Scientist: The target is an Activator of Hsp90 ATPase homologue 1/2-like C-terminal domain-containing protein from Bacteroidota: MEFTLKTTLNAQAKDIYNAWISSEGHTKMTGGKATASNKIGGSFTAWNGYIQGENLVLEQDKRIVQSWRTSQFESHEEDSQVEVLLVEKGDSTELTLIHSKVPESGEHYIKGWDEHYFQPMKKYFTKN

The starting design is an 81-residue minibinder: QELSYFERRSSKSRREERREFLRQARNALSWMLDDVEFAMRRARRSNDPGERRRLRRRVFRKMKVLREFIERMLREFRELI

Folding the sequences together gives this model.
Amino acid sequence: MEFTLKTTLNAQAKDIYNAWISSEGHTKMTGGKATASNKIGGSFTAWNGYIQGENLVLEQDKRIVQSWRTSQFESHEEDSQVEVLLVEKGDSTELTLIHSKVPESGEHYIKGWDEHYFQPMKKYFTKN
Amino acid sequence: QELSYFERRSSKSRREERREFLRQARNALSWMLDDVEFAMRRARRSNDPGERRRLRRRVFRKMKVLREFIERMLREFRELI
């Protein structure tokens, strides 16, 4: 299963990118405790360890690809993949999120991405 | 006066850390519970007895994972108090 989500954030792509791949930035923008690496092959966790994965592709300020699984994946289930694309549109940035290799129960992740990422991120990046 | 000031700031910081931890844990649990609820709905909607048993076993495994997550959150919370 694969789905694509889009949102617009009142921030430059560099600020969104740097927040996503840093422990402090990811935690602050989402309200979920995260650990992150800014290196390809580096590990990350999010939401107190509910989510974990590795950085697969890092294109500075433009694209992040990570493997992605939750603690509720079965041991035989392969990691899913999350791709984050950032395109600046004037003073804002369009974020496209592509979640692929999603397990059969993954439809609820669509709602989860909006509630736990997009909405908090919109609030975080409009602090001015 | 100054000792009281430092004590109040330190105590306030500790309370804020505990509240932040609980909010973060609640948000993660919310996501985990949505996964369990969706799995339960699939099991209840299945008309095939074999598939229904398989799906119910998967719900049980998801609940065990949720229990382990809560136990870990409790251990981490104890370190904050």
């Amino acid at each position: 299963m694969e789905f694509t989500l889009k949102t617009t954030l009142n921030a430059q792509a560099k600020d969104i990118y740097n927040a996503w791949i840093s422990s402090e930035g990811h935690t602050k923008m989402t309200g979920g405790k995260a650990t992150a690496s800014n290196k390809i092959g580096g590990s990350f966790t999010a939401w107190n360890g509910y989510i974990q994965g590795e950085n697969l592709v890092l294109e500075q300020d433009k694209r992040i690809v990570q493997s992605w699984r939750t603690s509720q994946f079965e041991s035989h289930e392969e990691d899913s993949q999350v791709e984050v694309l950032l395109v600046e549109k004037g003073d804002s940035t369009e974020l496209t999120l592509i979640h692929s290799k999603v397990p059969e129960s993954g439809e609820h992740y669509i709602k989860g991405w909006d509630e736990h990422y997009f909405q908090p991120m919109k609030k975080y990046f409009t602090k001015n | 006066q100054e000792l009281s000031y430092f004590e109040r700031r330190s105590s306030k910081s500790r309370r804020e850390e505990r509240r932040e931890f609980l909010r973060q844990a609640r948000n993660a649990l919310s996501w985990m519970l949505d996964d369990v609820e969706f799995a339960m709905r699939r099991a209840r909607r299945s008309n095939d007895p074999g598939e229904r048993r398989r799906l119910r076993r998967r719900v049980f495994r998801k609940m065990k994972v949720l229990r382990e997550f809560i136990e870990r959150m409790l251990r981490e919370f104890r370190e904050l108090i």

Where do they meet?

Colleague: The binder's second and third helices cover a target patch with aromatic residues, including Trp47, Tyr50 and Tyr117, and polar ones, including Asn48, Gln72 and several glutamates. Every structure and outcome here is computed, not measured.

Scientist: Take W31Q/R58Y. Binder Trp31 sits among target Trp47, Tyr50, Ile51, His116 and Tyr117, while Arg58 pairs with target Glu74, Glu77 and Glu104. Does this mutant bind more tightly than the starting baseline?

Colleague: No, predicted binding is far weaker, and no reliable pose emerges. Losing a large ring from an aromatic pocket is a plausible cause, but the salt bridges go too.

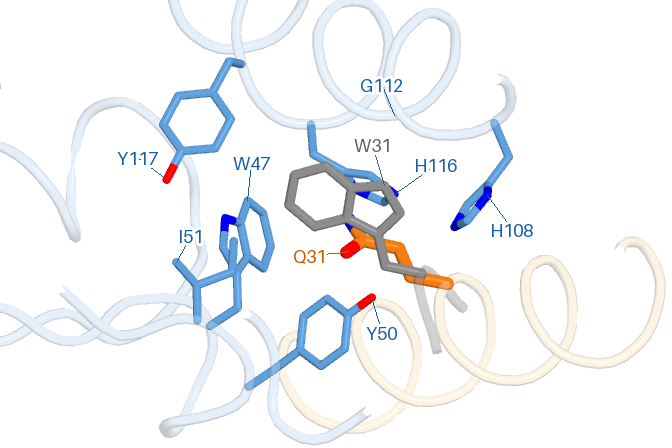
W31Q overlaid on the earlier pose near target Trp47, Tyr50 and Tyr117, with the old side chain gray, the new one orange and target residues blue. Dashes in these pictures mark polar contacts in a single prediction; the text follows the consensus of the predictions, so the two can differ.

Scientist: In D35L/V65E, binder Asp35 starts against target Gln72 and His108, and Val65 against Ser71 and Gln72. Better binder or worse?

Colleague: Much worse in the predictions, again without a trustworthy pose. Leucine may be too greasy for its polar surroundings, or glutamate may bury a charge.

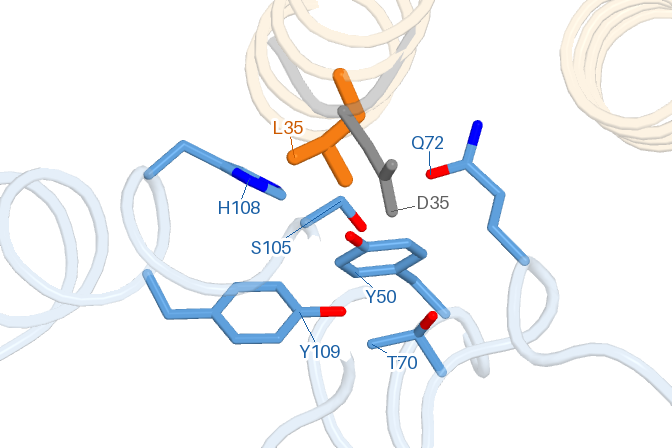
D35L overlaid on the earlier pose near target Tyr50, Gln72 and His108.

Scientist: Binder Asn27 rests on target Trp47. Would N27R beat the baseline?

Colleague: Probably not; they are predicted to be even. Arginine keeps that contact and hydrogen-bonds to the target's Thr30 backbone, while binder Arg58 loses its salt bridge to Glu104. The changes may cancel.

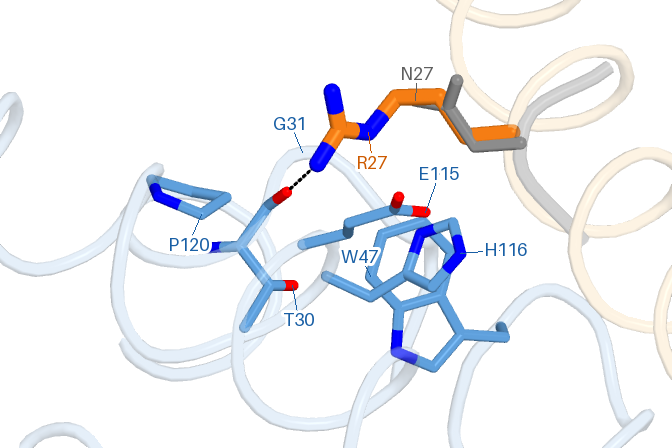
N27R beside target Thr30 and Trp47.

Scientist: N27Y/S30N changes that asparagine and binder Ser30, which grazes target His116. Is it stickier?

Colleague: No, it is expected to be less sticky. Tyrosine still lies on Trp47 and asparagine only brushes His116, so the contacts leave the drop unexplained.

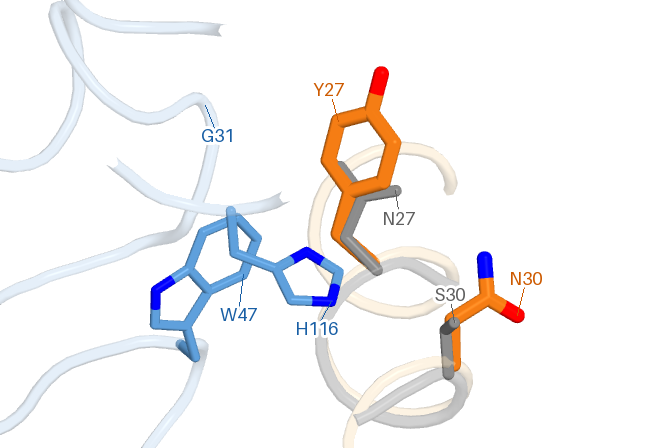
N27Y/S30N near target Gly31, Trp47 and His116.

Scientist: What does S11G/D34L do to complex formation? Binder Ser11, in the first helix, has no lasting target contact, and Asp34 lies near target Glu115.

Colleague: Complex formation is predicted to be favored, and this becomes the baseline. Leu34 packs against target His108 and Lys111, and binder Ser30 gains a hydrogen bond to His116. Trading charge repulsion for packing is the likely reason, as Gly11 stays out of contact, though neither replacement is tested alone.

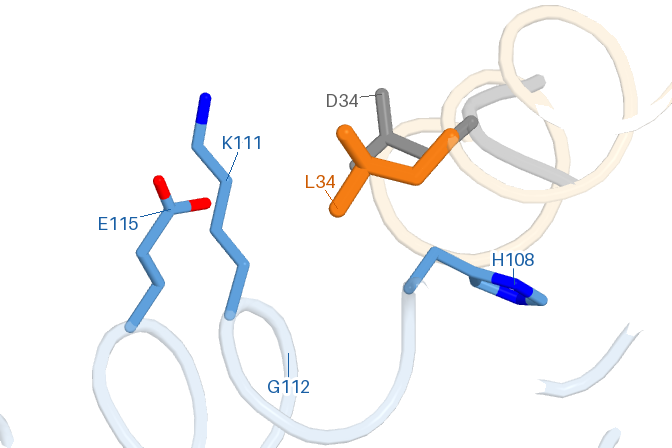
D34L among target His108, Lys111 and Glu115.

Scientist: Consider M32R/R72M. Binder Met32 touches target Tyr50 and Gln72, and binder Arg72 hydrogen-bonds to the target's Asn48 backbone. Is binding tighter?

Colleague: No, it is modelled as weaker. Arg32 bonds to the backbone of target Trp47 and Asn48, but Met72 loses contact, and binder Phe69 and Met73 leave Asn48. The new bonds apparently don't make up for that.

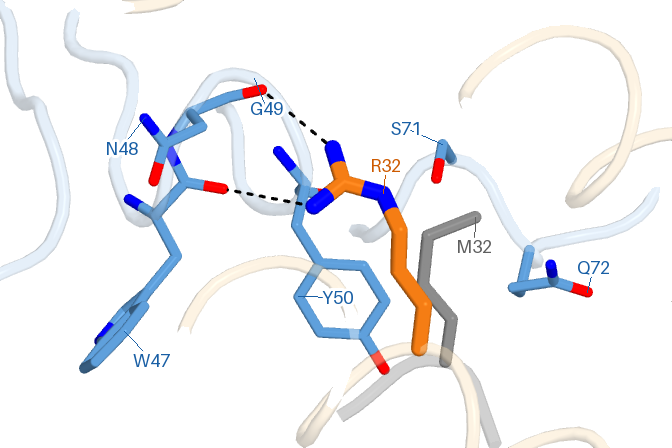
M32R near target Trp47, Asn48 and Tyr50.

Scientist: Does Q24T/R72H make a better or a worse binder? Besides that arginine, it changes binder Gln24, which lies against target Gly32 and Lys33.

Colleague: A worse one, by prediction. Thr24 keeps both contacts, whereas His72 makes no stable one, which points toward the lost backbone bond.

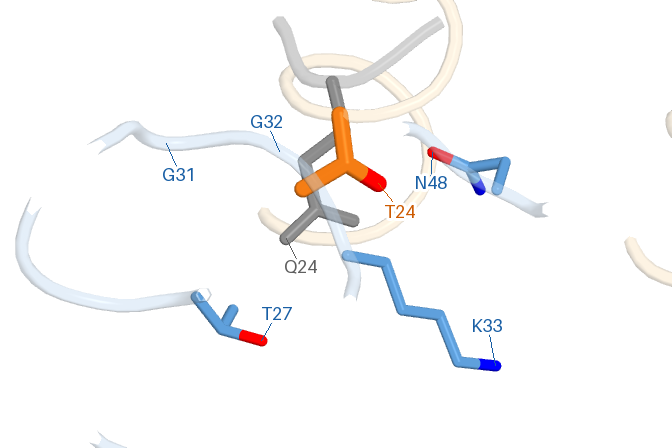
Q24T beside target Gly32 and Lys33.

Scientist: Binder Phe38 leans on target Glu107 and His108. If F38Y were built, would it outdo the baseline?

Colleague: Probably not; the predictions put them level. Tyrosine keeps only His108, and its hydroxyl finds no partner.

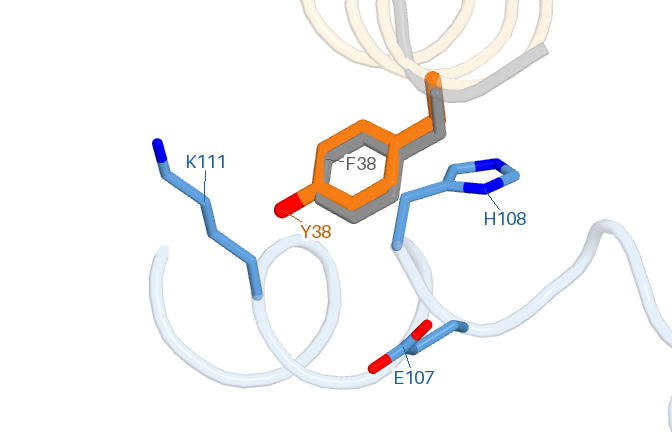
F38Y near target Glu107 and His108.

Scientist: Is D35E/R54K likely to be stickier? Binder Asp35 touches target Gln72 and His108, while Arg54 has no regular partner.

Colleague: No, predicted binding is unchanged. Glu35 hydrogen-bonds to target Tyr50, Thr70 and Tyr109, and Lys54 stays free. The cost of stripping water from a carboxylate may offset those bonds.

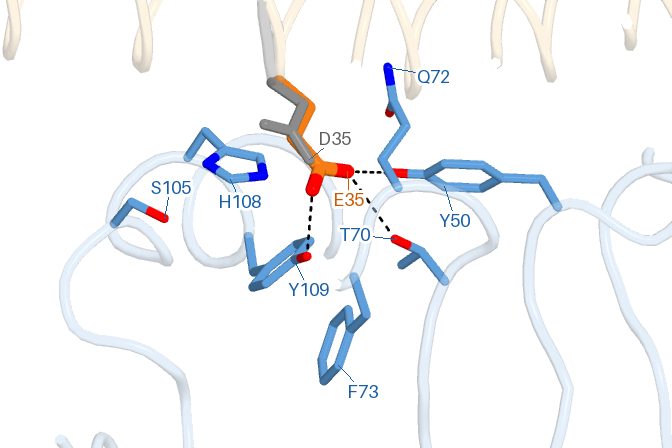
D35E among target Tyr50, Thr70 and Tyr109.

Scientist: How does R72W alone affect complex formation, given the binder arginine's bond to target Asn48?

Colleague: The complex is predicted to be disfavored. Tryptophan finds no steady contact, and binder Met73 also leaves Asn48. This isolates position 72, where arginine's long, flexible hydrogen-bond donor seems to secure the loop.

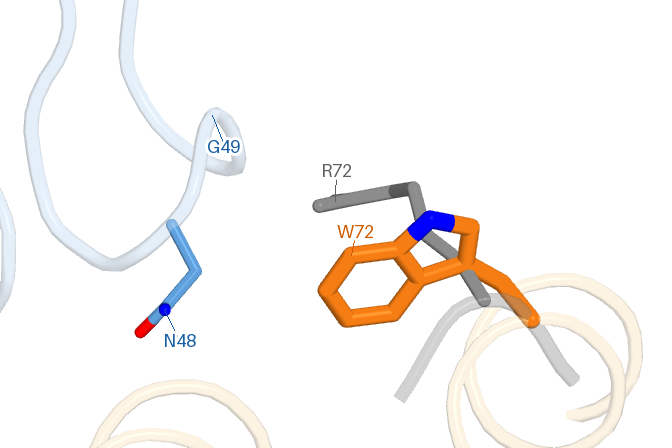
R72W beside target Asn48 and Gly49.

Scientist: F38H changes the binder phenylalanine on target Glu107 and His108. Does it bind more tightly?

Colleague: Yes, the prediction is tighter binding, so it is the new baseline. Histidine keeps only His108, just as tyrosine does, so contacts don't explain the gain. A smaller polar ring may suit this charged edge.

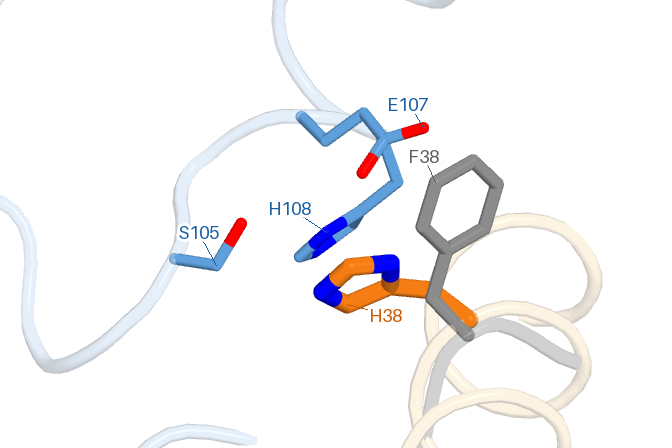
F38H near target Ser105, Glu107 and His108.

Scientist: In R61F/K62Y, binder Arg61 starts with a salt bridge to target Glu74, and Lys62 with a bond to the Gln72 backbone. Better or worse?

Colleague: It is computed to be worse. Phe61 packs on target Gln72, Phe73 and Glu74, and Tyr62 stays on Gln72, but the salt bridge disappears. Rings may be poor substitutes for positive charges beside an acidic loop.

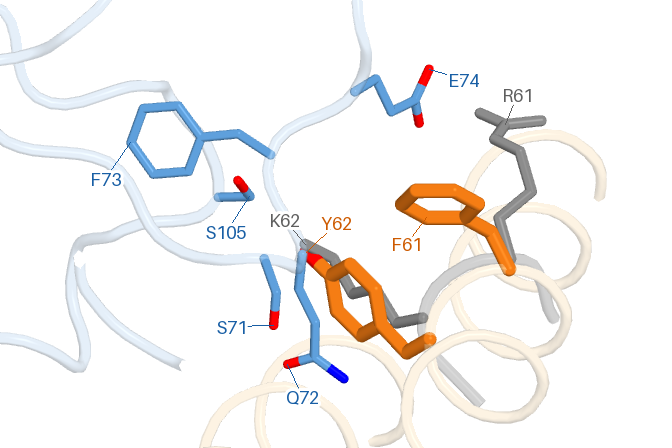
R61F/K62Y along target Gln72, Phe73 and Glu74.

Scientist: Would L34I/V65M beat the baseline? Binder Leu34 now rests on target Lys111, and Val65 on Ser71 and Gln72.

Colleague: Probably not; it is predicted to fall far short. Ile34 touches His108 and Lys111, while Met65 keeps only Gln72. Methionine may be too long there, or branched isoleucine may suit the helix less well.

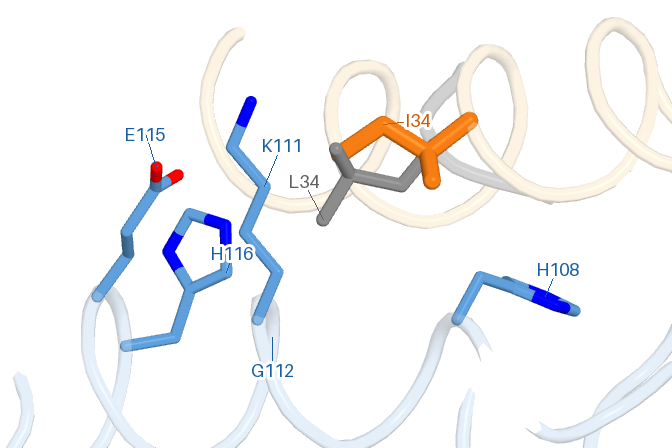
L34I near target His108 and Lys111.

Scientist: F69M/R72F changes binder Phe69, which packs against target Asn48, and the arginine bonded to that same residue. Stickier?

Colleague: No, far less sticky in the model. Met69 touches Asn48 and Tyr50, but Phe72 only skims Asn48. Losing the backbone bond again probably contributes, and Met69 may add to the damage.

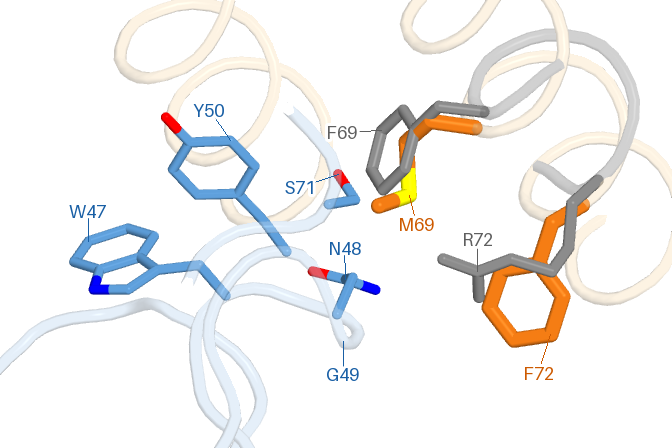
F69M/R72F near target Asn48 and Tyr50.

Scientist: What about complex formation with R61Y/M73K? Binder Arg61 pairs with target Glu74, and Met73 touches Asn48.

Colleague: It is predicted to be strongly disfavored. Tyr61 packs on Glu74 and bonds to the target's Phe73 backbone, and Lys73 still reaches Asn48. The lost salt bridge is again a suspect, although Lys73 also puts a charge beside binder Arg72.

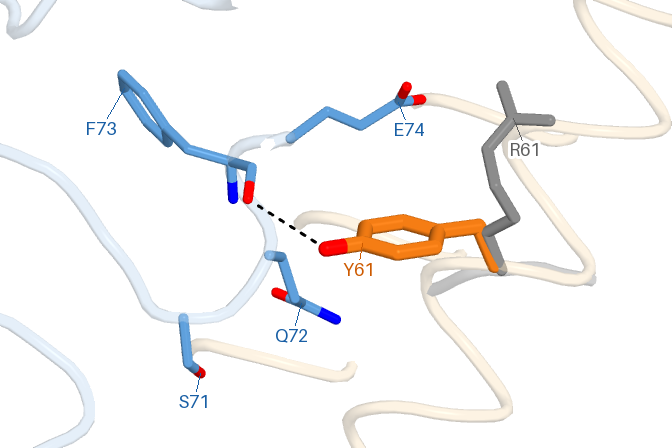
R61Y beside target Phe73 and Glu74.

Scientist: Does R54Y/K62D bind more tightly? In this baseline, binder Arg54 pairs with target Glu104, and Lys62 bonds to the Gln72 backbone.

Colleague: No, predicted binding is essentially the same. Tyr54 hydrogen-bonds to target Glu74, and Asp62 merely packs on Gln72. Binder Arg58 takes over the backbone bond, perhaps compensating, so a positive charge at 62 looks dispensable.

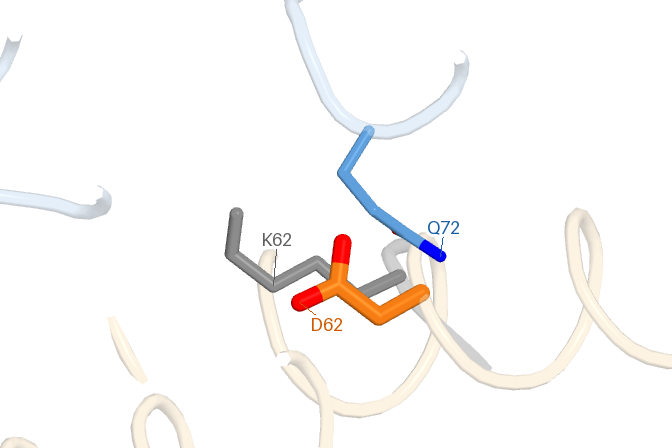
K62D beside target Gln72.

Scientist: L34Q/F69L changes the binder leucine on target Lys111 and the phenylalanine on Asn48. Is that a better or a worse binder?

Colleague: A far worse one, as computed. Gln34 hydrogen-bonds to target Glu115 instead, and Leu69 leaves Asn48 and hardly reaches Ser71. Both give up packing, which one hydrogen bond probably cannot repay.

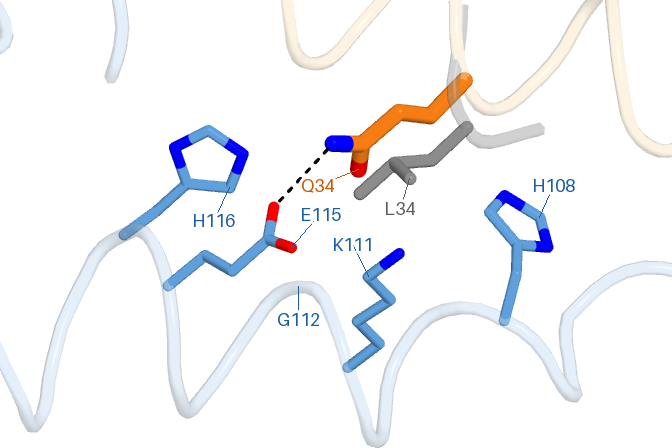
L34Q among target His108, Lys111 and Glu115.

Scientist: Would W31F/K62R beat the baseline? Binder Trp31 fills the target's aromatic pocket, and Lys62 holds target Gln72.

Colleague: Most likely, yes; it is predicted to bind better and becomes the baseline. Phe31 touches fewer residues but keeps target Trp47, Tyr50, Ile51, Gly112, His116 and Tyr117. Arg62 retains Gln72 and adds hydrogen bonds to Ser105, while binder Asp35 bonds to Tyr50 and His38 to Glu107. A smaller ring may seat more easily, or arginine's reach may matter; their shares cannot be separated.

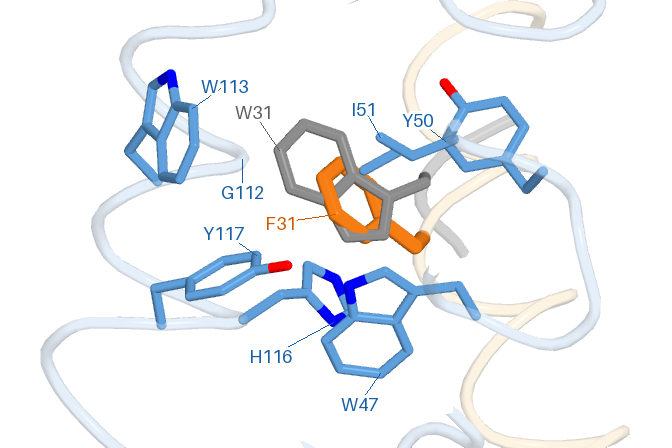
W31F among target Trp47, Tyr50, Ile51 and Tyr117.

Scientist: Which design is best overall?

Colleague: That one, carrying S11G/W31F/D34L/F38H/K62R. It is predicted to bind far better than the start, with a confidently modelled interface: QELSYFERRSGKSRREERREFLRQARNALSFMLLDVEHAMRRARRSNDPGERRRLRRRVFRRMKVLREFIERMLREFRELI

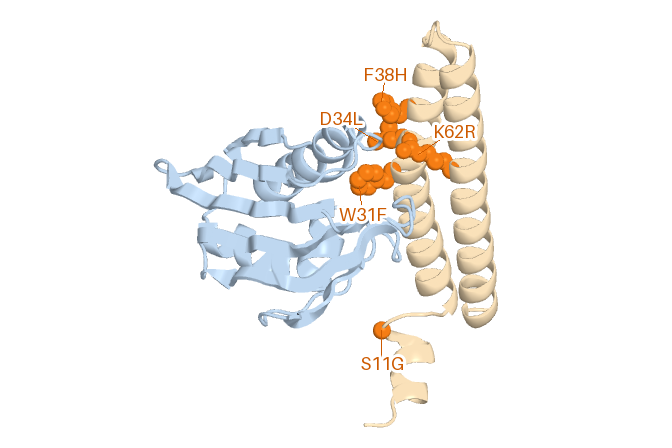
The final complex, with the target pale blue, the binder pale orange and side chains that differ from the start as orange spheres.

Scientist: So what does this target want from a binder?

Colleague: On the binder's second helix, the predictions favor an aromatic ring at 31 in the pocket lined by target Trp47, Tyr50 and Tyr117, leucine at 34 against Lys111, a carboxylate at 35 near Tyr50, and histidine at 38 by His108. On the third, they favor arginines at 61, 62 and 72, facing target Glu74, Ser105 and the Asn48 backbone, with compact valine at 65 and phenylalanine at 69.

They argue against an acid at binder position 34 near target Glu115, rings in place of Arg61 or Arg72, and trading packing for polar contacts. Much of this comes from paired replacements, so the single-replacement evidence at 38 and 72 is the clearest. Extra hydrogen bonds alone do not reliably improve predicted binding.